A binder at this site on a helix-turn-helix domain-containing protein from Halobacillus faces a mixed chemical problem. Arginines, acidic side chains and exposed aromatic rings lie close together, so a small surface must accommodate both charges as well as nonpolar groups. The binder here is an antibody Fv, numbered sequentially along each chain. All structures and binding effects below are computed, and however plausible, none has been measured.

Target sequence: MEKDYDVKVRKAVGRKIKQLREEKGISQEEFAYLVGIDRTYISFIERGRRAPRLPMLYRIANVLEVPASSLVVEVKETPDNNR

Starting Fv: VH: DVQLQESGPSLVKPSQTLSLTCSVTGDFDEGGRWSWIRKFPGNRLEYMGYVFYDGITGYNPSLKSRISITRDTSKNQYYLDLNSVTTEDTATYYCANNQGQYWGQGTLVTVSA VL: DIVLTQSPATLSVTPGNSVSLSCRASQSISKYLHWYQQKSHESPRLLIKYASTLLSGIPSRFSGSGSGTDFTLSINSVETEDFGMYFCQQDNSEPYTFGGGTKLEIK

In silico complex, binder last:
Amino acid sequence: MEKDYDVKVRKAVGRKIKQLREEKGISQEEFAYLVGIDRTYISFIERGRRAPRLPMLYRIANVLEVPASSLVVEVKETPDNNR
Amino acid sequence: DVQLQESGPSLVKPSQTLSLTCSVTGDFDEGGRWSWIRKFPGNRLEYMGYVFYDGITGYNPSLKSRISITRDTSKNQYYLDLNSVTTEDTATYYCANNQGQYWGQGTLVTVSA
Amino acid sequence: DIVLTQSPATLSVTPGNSVSLSCRASQSISKYLHWYQQKSHESPRLLIKYASTLLSGIPSRFSGSGSGTDFTLSINSVETEDFGMYFCQQDNSEPYTFGGGTKLEIK
Repeated sequence: MEKDYDVKVRKAVGRKIKQLREEKGISQEEFAYLVGIDRTYISFIERGRRAPRLPMLYRIANVLEVPASSLVVEVKETPDNNR
Repeated sequence: DVQLQESGPSLVKPSQTLSLTCSVTGDFDEGGRWSWIRKFPGNRLEYMGYVFYDGITGYNPSLKSRISITRDTSKNQYYLDLNSVTTEDTATYYCANNQGQYWGQGTLVTVSA
Repeated sequence: DIVLTQSPATLSVTPGNSVSLSCRASQSISKYLHWYQQKSHESPRLLIKYASTLLSGIPSRFSGSGSGTDFTLSINSVETEDFGMYFCQQDNSEPYTFGGGTKLEIK
């Protein structure tokens, strides 16, 4: 079962990756080649539909030339419906 | 380089499960999208589905209730299971890596009583 | 589903002449359109990825163009080895789909 928090995390990380890739001026297909994964998987990551496993996140960070920690962006919790 | 080869039965009876294996040799691509594609008589190609390195799959909705694509990384093998086949599933089945140019040679599967 | 319509269905050409093959998508697929060649009794062979990027080892007489919905594969000075089926394929949106193909045959 997928929770709203998980979706928010994936979308936040995906947007950050997309932003950094676009700032480097490289296409999704170039980025996928450099990372060593399929372009459609990069597209899923950037759209927040998939989360990379930790080793893949590190490879992404290396290609983007940023610390892996910078991809672990802060995500604000959705207010709990009360419990 | 990478070489792919399909294996499995060439004749399957209606209502049975079609099971095929794609064996991969050479320098495998951990990040690849490993796909099953079939070619019907009359030269129509259908993209059946894929599996990624982490086991996540995507299936053509027309096959979703019948298809399963799995992998065994220790053997460098990818599997297709297609349940409840009919004569309309008669086709040449290919496994492929979509990052470029690697296709198996194809295996003809005939579904006939 | 994104429908890829290839035209013409059959194209007869004398070797040495140039041809263009069309692939039209039912909705925009950006540049995520790939071209394959398939000769009799062979597996498909990727010629062009992302609409216009020629794969290594493919003769330079092949070229691709287009984006959005309209795509073209061009073959300058067709050689006898070029006869066979040509398919376009998209991986912009699931389910991924192929076109119906164009048969290139000797006139």

Each variant is compared with the baseline, the best design so far, beginning with the starting Fv.

Heavy-chain Asp29 in CDR-H1 grazes target Gly36, and light-chain Glu94 in CDR-L3 forms a salt bridge with target Arg49. Does the Fv bind better with Asp29Phe/Glu94Asp?

Prediction: No, worse. Neither new residue keeps a steady contact, and heavy-chain Asp54 loses its hold on target Arg53. The shorter acid may reach Arg49 less reliably, but either swap could be responsible.

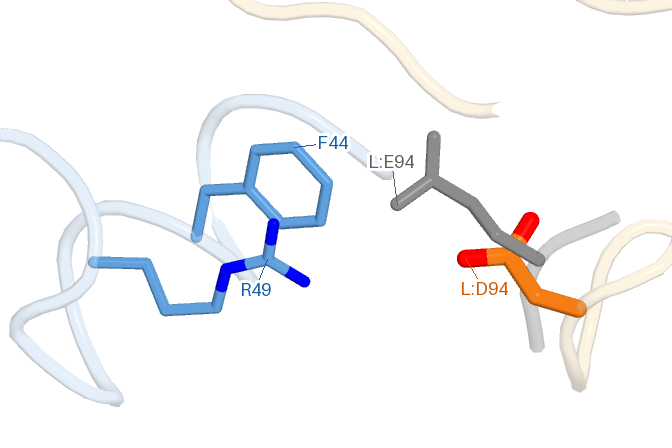
Light-chain Glu94Asp beside target Phe44 and Arg49, with the old side chain gray, the new one orange and target residues blue. The close-ups each come from a single predicted structure, whose polar contacts are dashed; only those that persist from model to model count as bonds in the text.

Light-chain Tyr50 in CDR-L2 rests against target Glu29 and Arg39, while Glu94 pairs with target Arg49. What verdict would you give light-chain Tyr50Ser/Glu94Asp?

Prediction: Unfavourable; binding goes down. Ser50 hydrogen-bonds to Glu29, and Asp94 does reach Arg49 here. Heavy-chain Asp54 gains a salt bridge with target Arg50, but light-chain Lys31 loses its own with Glu29. Glu94Asp is common to both losses, which is suggestive without isolating it.

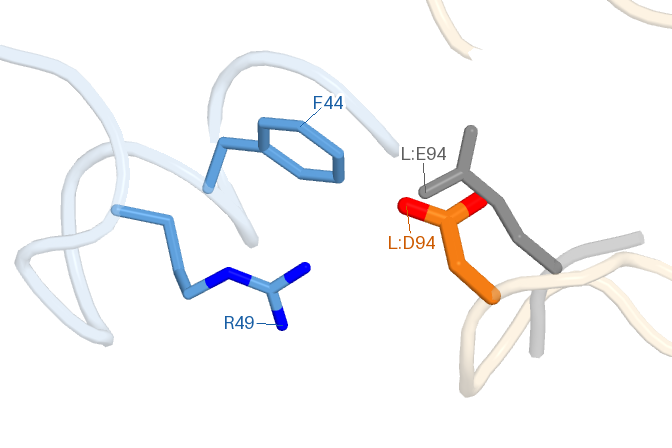
Light-chain Glu94Asp with target Phe44 and Arg49.

Light-chain Lys31 in CDR-L1 forms a salt bridge with target Glu29. What's the likely effect of Lys31Arg?

Prediction: Likely no real change. Arginine makes the same bridge, so either long, positive side chain appears to serve. Lysine stays.

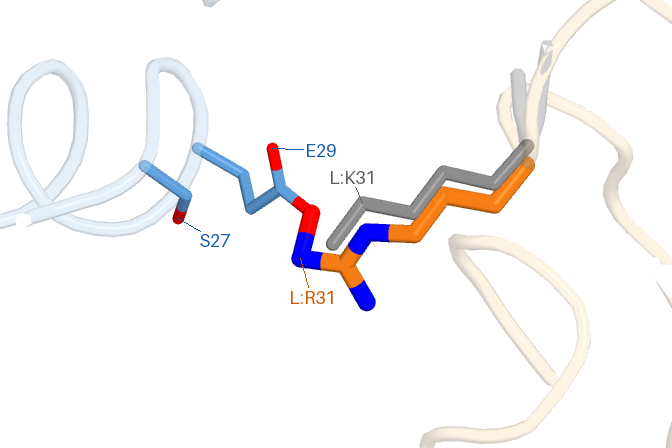
Light-chain Lys31Arg with target Ser27 and Glu29.

Heavy-chain Ile56 in CDR-H2 lies against target Arg50, and light-chain Asn92 in CDR-L3 brushes target Arg39. Does Ile56Gly/Asn92Asp favour or disfavour binding?

Prediction: It favours binding, and both swaps enter the baseline. Gly56 and Asp92 make only marginal contact, but heavy-chain Phe52 now meets Arg50, and light-chain Lys31 settles against target Glu29. Removing bulk may let CDR-H2 fit better, and an added acid may suit the nearby arginines; their shares cannot be separated.

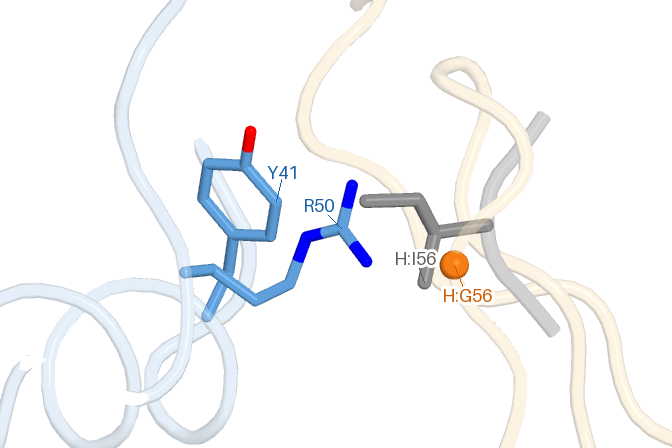
Heavy-chain Ile56Gly with target Tyr41 and Arg50.

Heavy-chain Asp29 still only skims target Gly36. Is Asp29Phe alone an improvement or a regression?

Prediction: A regression. The ring makes no more contact than the acid did, so the contacts do not explain the loss. Leaving a hydrophobic group exposed is one possible cost.

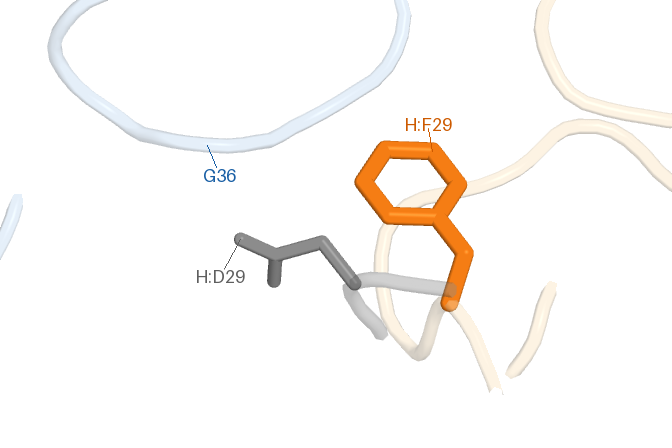
Heavy-chain Asp29Phe near target Gly36, with the old binder laid onto the new pose.

Heavy-chain Asp54 in CDR-H2 lies against target Tyr41 and hydrogen-bonds to it. How would you characterise the impact of Asp54Glu on the bound state?

Prediction: The bound state is destabilised. Glutamate keeps the Tyr41 contacts, but heavy-chain Phe52 parts from target Arg50. With charge unchanged, the extra methylene probably disturbs a close fit.

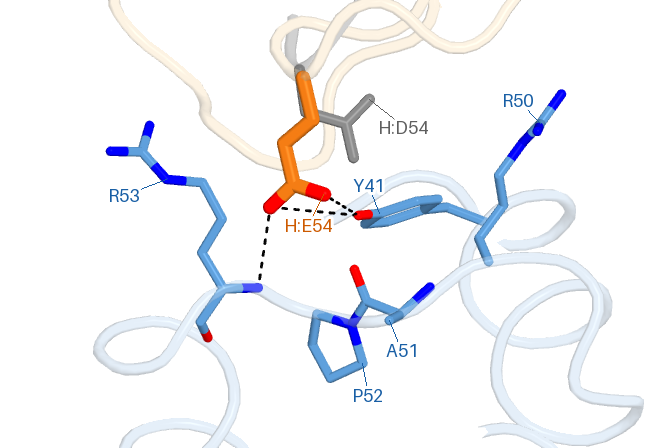
Heavy-chain Asp54Glu with target Tyr41, Arg50, Ala51, Pro52 and Arg53.

Heavy-chain Tyr50 in CDR-H2 is at the fringe of target Phe44 and Arg49, while light-chain Tyr50 covers target Glu29 and Arg39. Does the Fv bind better with heavy-chain Tyr50Phe/light-chain Tyr50Ser?

Prediction: Yes, better, and both are carried forward. Phe50 packs against Phe44, and Ser50 hydrogen-bonds to Glu29. Light-chain Glu94 also reaches Phe44, and heavy-chain Phe52 and light-chain Tyr96 close around target Thr40, though Phe52 leaves target Arg50. Shedding the heavy-chain hydroxyl may allow tighter nonpolar packing. Ser50 also appeared in a losing pair, so its own contribution is uncertain.

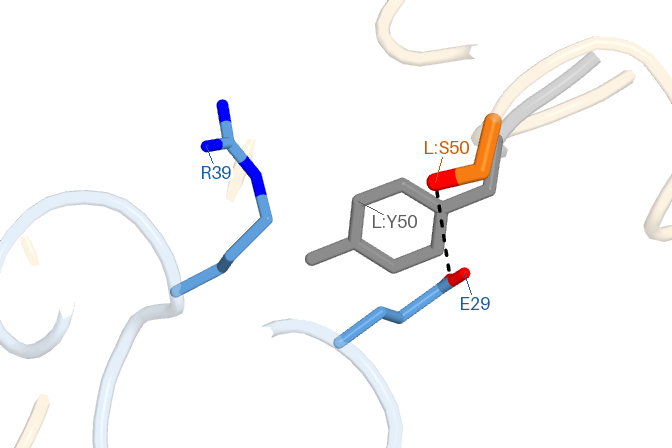
Light-chain Tyr50Ser with target Glu29 and Arg39.

Heavy-chain Gly32 in CDR-H1 and Gly56 in CDR-H2 make glancing contact with target Asp38 and Arg50, respectively. What is your verdict on Gly32Asn/Gly56Ser?

Prediction: Unfavourable; binding drops. Asn32 finds no steady partner, while Ser56 meets Arg50. Heavy-chain Glu30 and Gln99 gain contacts with target Met56 and Asp38, but heavy-chain Asp54 lets go of target Arg53. Either glycine may permit a loop shape that a side chain disturbs.

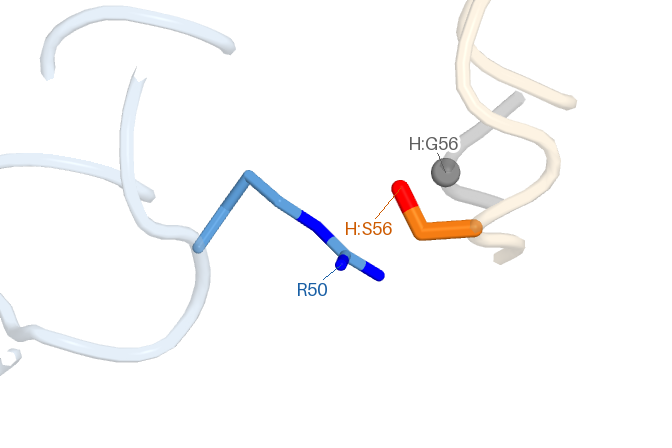
Heavy-chain Gly56Ser with target Arg50.

Light-chain Tyr32 in CDR-L1 lies along target Arg39, and light-chain Ser50 hydrogen-bonds to target Glu29. What's the likely effect of Tyr32Gln/Ser50Lys?

Prediction: Likely a large loss in binding. Gln32 hydrogen-bonds to Glu29 and Lys50 forms a salt bridge with it, but light-chain Lys31 loses its bridge. Arg39 loses its aromatic cover, and target Thr40 exchanges light-chain contacts for heavy-chain ones. The new residues seem to compete for an acid that already had partners.

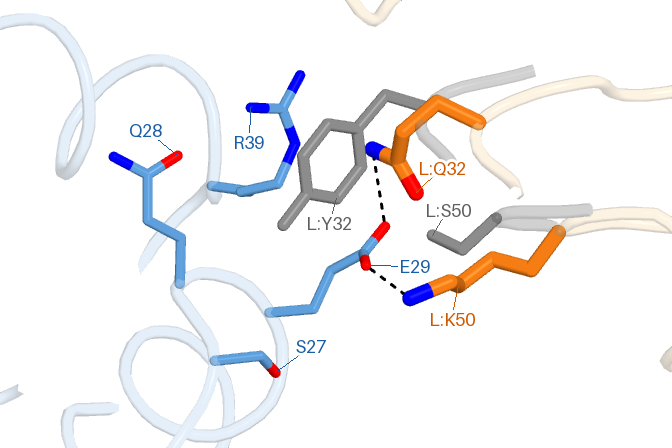
Light-chain Tyr32Gln/Ser50Lys with target Ser27, Gln28, Glu29 and Arg39.

Heavy-chain Gly56 grazes target Arg50, while light-chain Glu94 touches target Phe44 and pairs with target Arg49. Does Gly56Tyr/Glu94Gln favour or disfavour binding?

Prediction: It disfavours binding. Tyr56 contacts Phe44 and Arg50, and Gln94 stays against Phe44. However, the neutral amide cannot keep the Arg49 salt bridge, and light-chain Lys31 separates from target Glu29. The lost charge pairing may outweigh the added packing, or bulk at heavy-chain 56 may itself be costly.

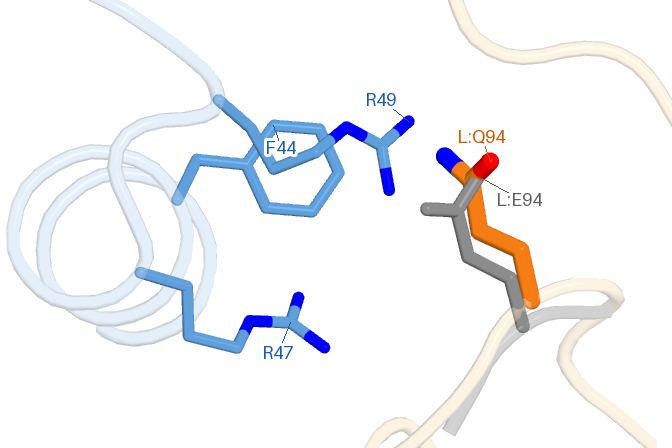
Light-chain Glu94Gln with target Phe44, Arg47 and Arg49.

Light-chain Lys31 pairs with target Glu29. Light-chain Asp91 in CDR-L3 holds target Arg39 through a salt bridge and a backbone hydrogen bond, and touches target Thr40. Is Lys31Asn/Asp91Tyr an improvement or a regression?

Prediction: A large regression. Asn31 has no steady contact. Tyr91 keeps the backbone bond, lies against Arg39 and Glu29, and hydrogen-bonds to the latter, but both original salt bridges are gone. A new bridge from light-chain Glu94 to target Arg47 does not make up the difference. Charge pairing probably matters here, though neither swap is isolated.

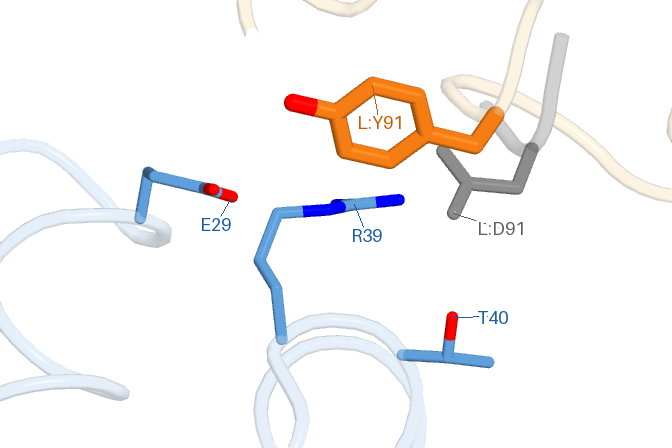
Light-chain Asp91Tyr with target Glu29, Arg39 and Thr40.

Heavy-chain Gly31 in CDR-H1 shares a backbone-to-backbone hydrogen bond with target Asp38. What does Gly31Ala do to the bound state?

Prediction: The bound state is essentially unaltered. Alanine touches target Ile37 but loses the hydrogen bond, perhaps an even trade. The baseline keeps glycine.

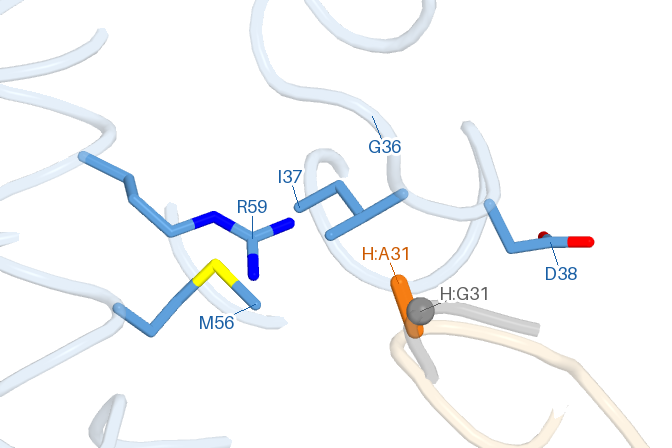
Heavy-chain Gly31Ala with target Gly36, Ile37, Asp38, Met56 and Arg59.

Heavy-chain Asp54 now hydrogen-bonds to target Tyr41, pairs with target Arg50, and makes backbone hydrogen bonds with Arg50 and target Arg53. Light-chain Ser50 hydrogen-bonds to target Glu29. Does the Fv bind better with Asp54Ser/Ser50Ile?

Prediction: No, far worse. Ser54 only brushes Tyr41 and Arg53. Ile50 presses against Glu29 without a hydrogen bond, and light-chain Lys31 loses its bridge there. Both polar networks suffer, and either could account for much of the loss.

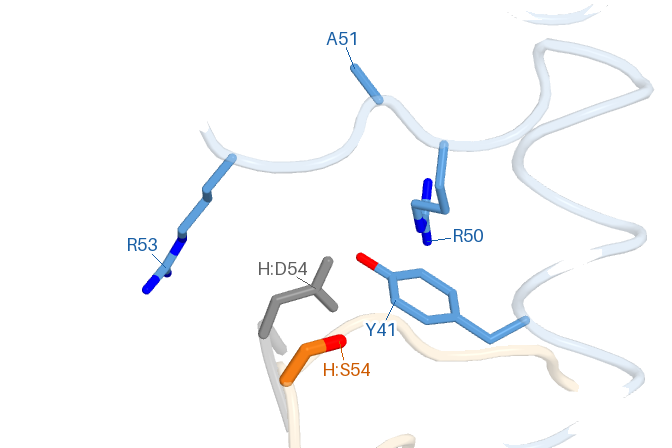
Heavy-chain Asp54Ser with target Tyr41, Arg50, Ala51 and Arg53.

Heavy-chain Gly31 meets target Asp38 through its backbone alone. What verdict would you give Gly31Phe?

Prediction: Favourable; binding goes up, and Phe31 joins the baseline. The ring lies across target Ile37 and Met56 while the backbone hydrogen bond survives. This lone swap suggests a hydrophobic patch that alanine is too small to cover.

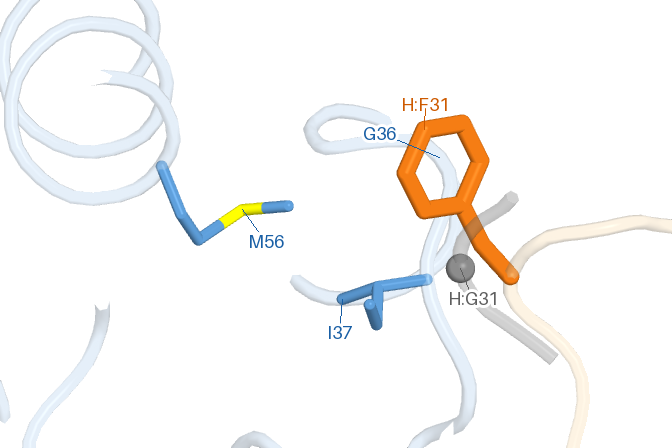
Heavy-chain Gly31Phe with target Gly36, Ile37 and Met56.

Heavy-chain Tyr53 in CDR-H2 rests on target Tyr41 and Met56, and light-chain Ser93 in CDR-L3 skims target Arg47. What's the likely effect of Tyr53Phe/Ser93Arg?

Prediction: Likely no real change, and the baseline stands. Phe53 keeps the same packing, Arg93 has no steady partner, and heavy-chain Phe31 loses its backbone bond to target Asp38. The tyrosine hydroxyl looks dispensable, unless opposing effects cancel.

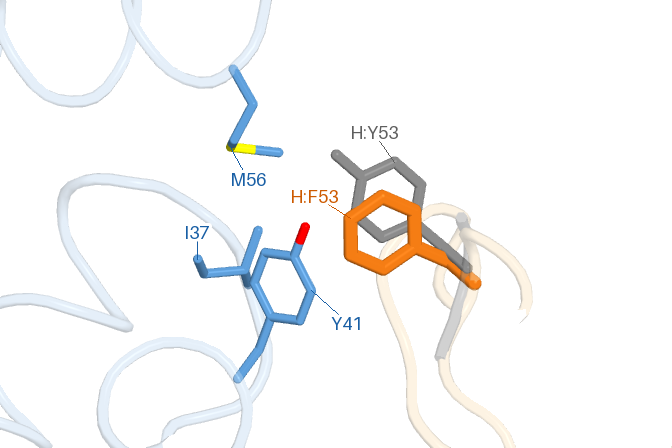
Heavy-chain Tyr53Phe with target Ile37, Tyr41 and Met56.

Heavy-chain Phe31 covers target Ile37 and Met56, and light-chain Asp92 now makes a backbone hydrogen bond with target Arg47. Does Phe31Gly/Asp92Tyr favour or disfavour binding?

Prediction: It disfavours binding. Gly31 keeps the backbone bond to target Asp38 but uncovers the hydrophobic patch. Tyr92 loses Arg47 and only grazes target Arg39. Undoing the earlier gain from Phe31 could explain the result, leaving the effect of Tyr92 unresolved.

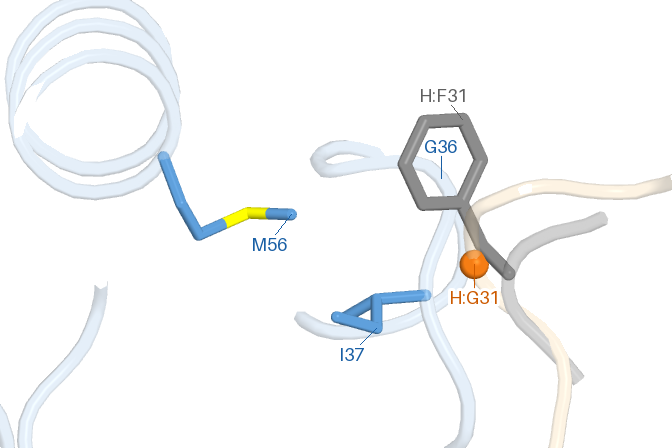
Heavy-chain Phe31Gly with target Gly36, Ile37 and Met56.

The best design overall carries heavy-chain Gly31Phe/Tyr50Phe/Ile56Gly and light-chain Tyr50Ser/Asn92Asp. It is predicted to bind far better than the starting Fv, with a confidently modelled interface.

Final Fv: VH: DVQLQESGPSLVKPSQTLSLTCSVTGDFDEFGRWSWIRKFPGNRLEYMGFVFYDGGTGYNPSLKSRISITRDTSKNQYYLDLNSVTTEDTATYYCANNQGQYWGQGTLVTVSA VL: DIVLTQSPATLSVTPGNSVSLSCRASQSISKYLHWYQQKSHESPRLLIKSASTLLSGIPSRFSGSGSGTDFTLSINSVETEDFGMYFCQQDDSEPYTFGGGTKLEIK

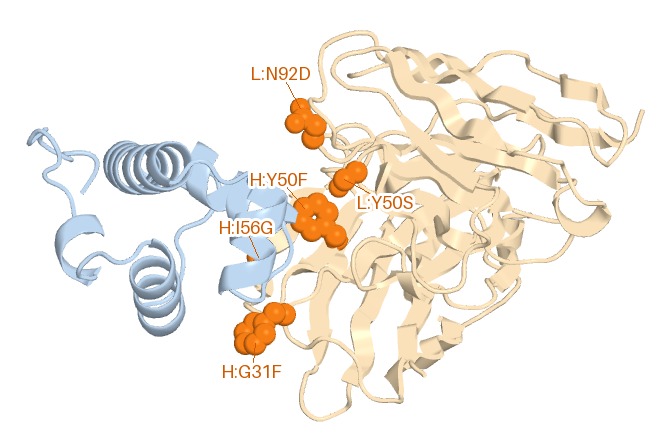
The final complex, with the target pale blue, the binder pale orange and side chains that differ from the start as orange spheres.

For this target, the predictions favour aromatic packing framed by matched charges. Heavy-chain Phe31, Phe50, Phe52 and Tyr53 cover the surface formed by target Ile37, Thr40, Tyr41, Phe44 and Met56, with Phe31 the only gain shown by a single swap. Target Arg39, Arg49 and Arg50 are met by acids at light-chain 91, light-chain 94 and heavy-chain 54, the last preferably aspartate. Light-chain Tyr32 also shields Arg39, and light-chain Asp92 reaches target Arg47. On the target's acidic side, Asp38 pairs with heavy-chain Arg33, which is never varied, and Glu29 takes lysine or arginine at light-chain 31, with a small serine at light-chain 50.

The predictions argue against lengthening heavy-chain Asp54 or placing phenylalanine at heavy-chain 29. Less certainly, because those swaps come in pairs, they discourage neutralising the paired charges, shortening light-chain Glu94, crowding target Glu29, and replacing the glycines at heavy-chain 32 and 56.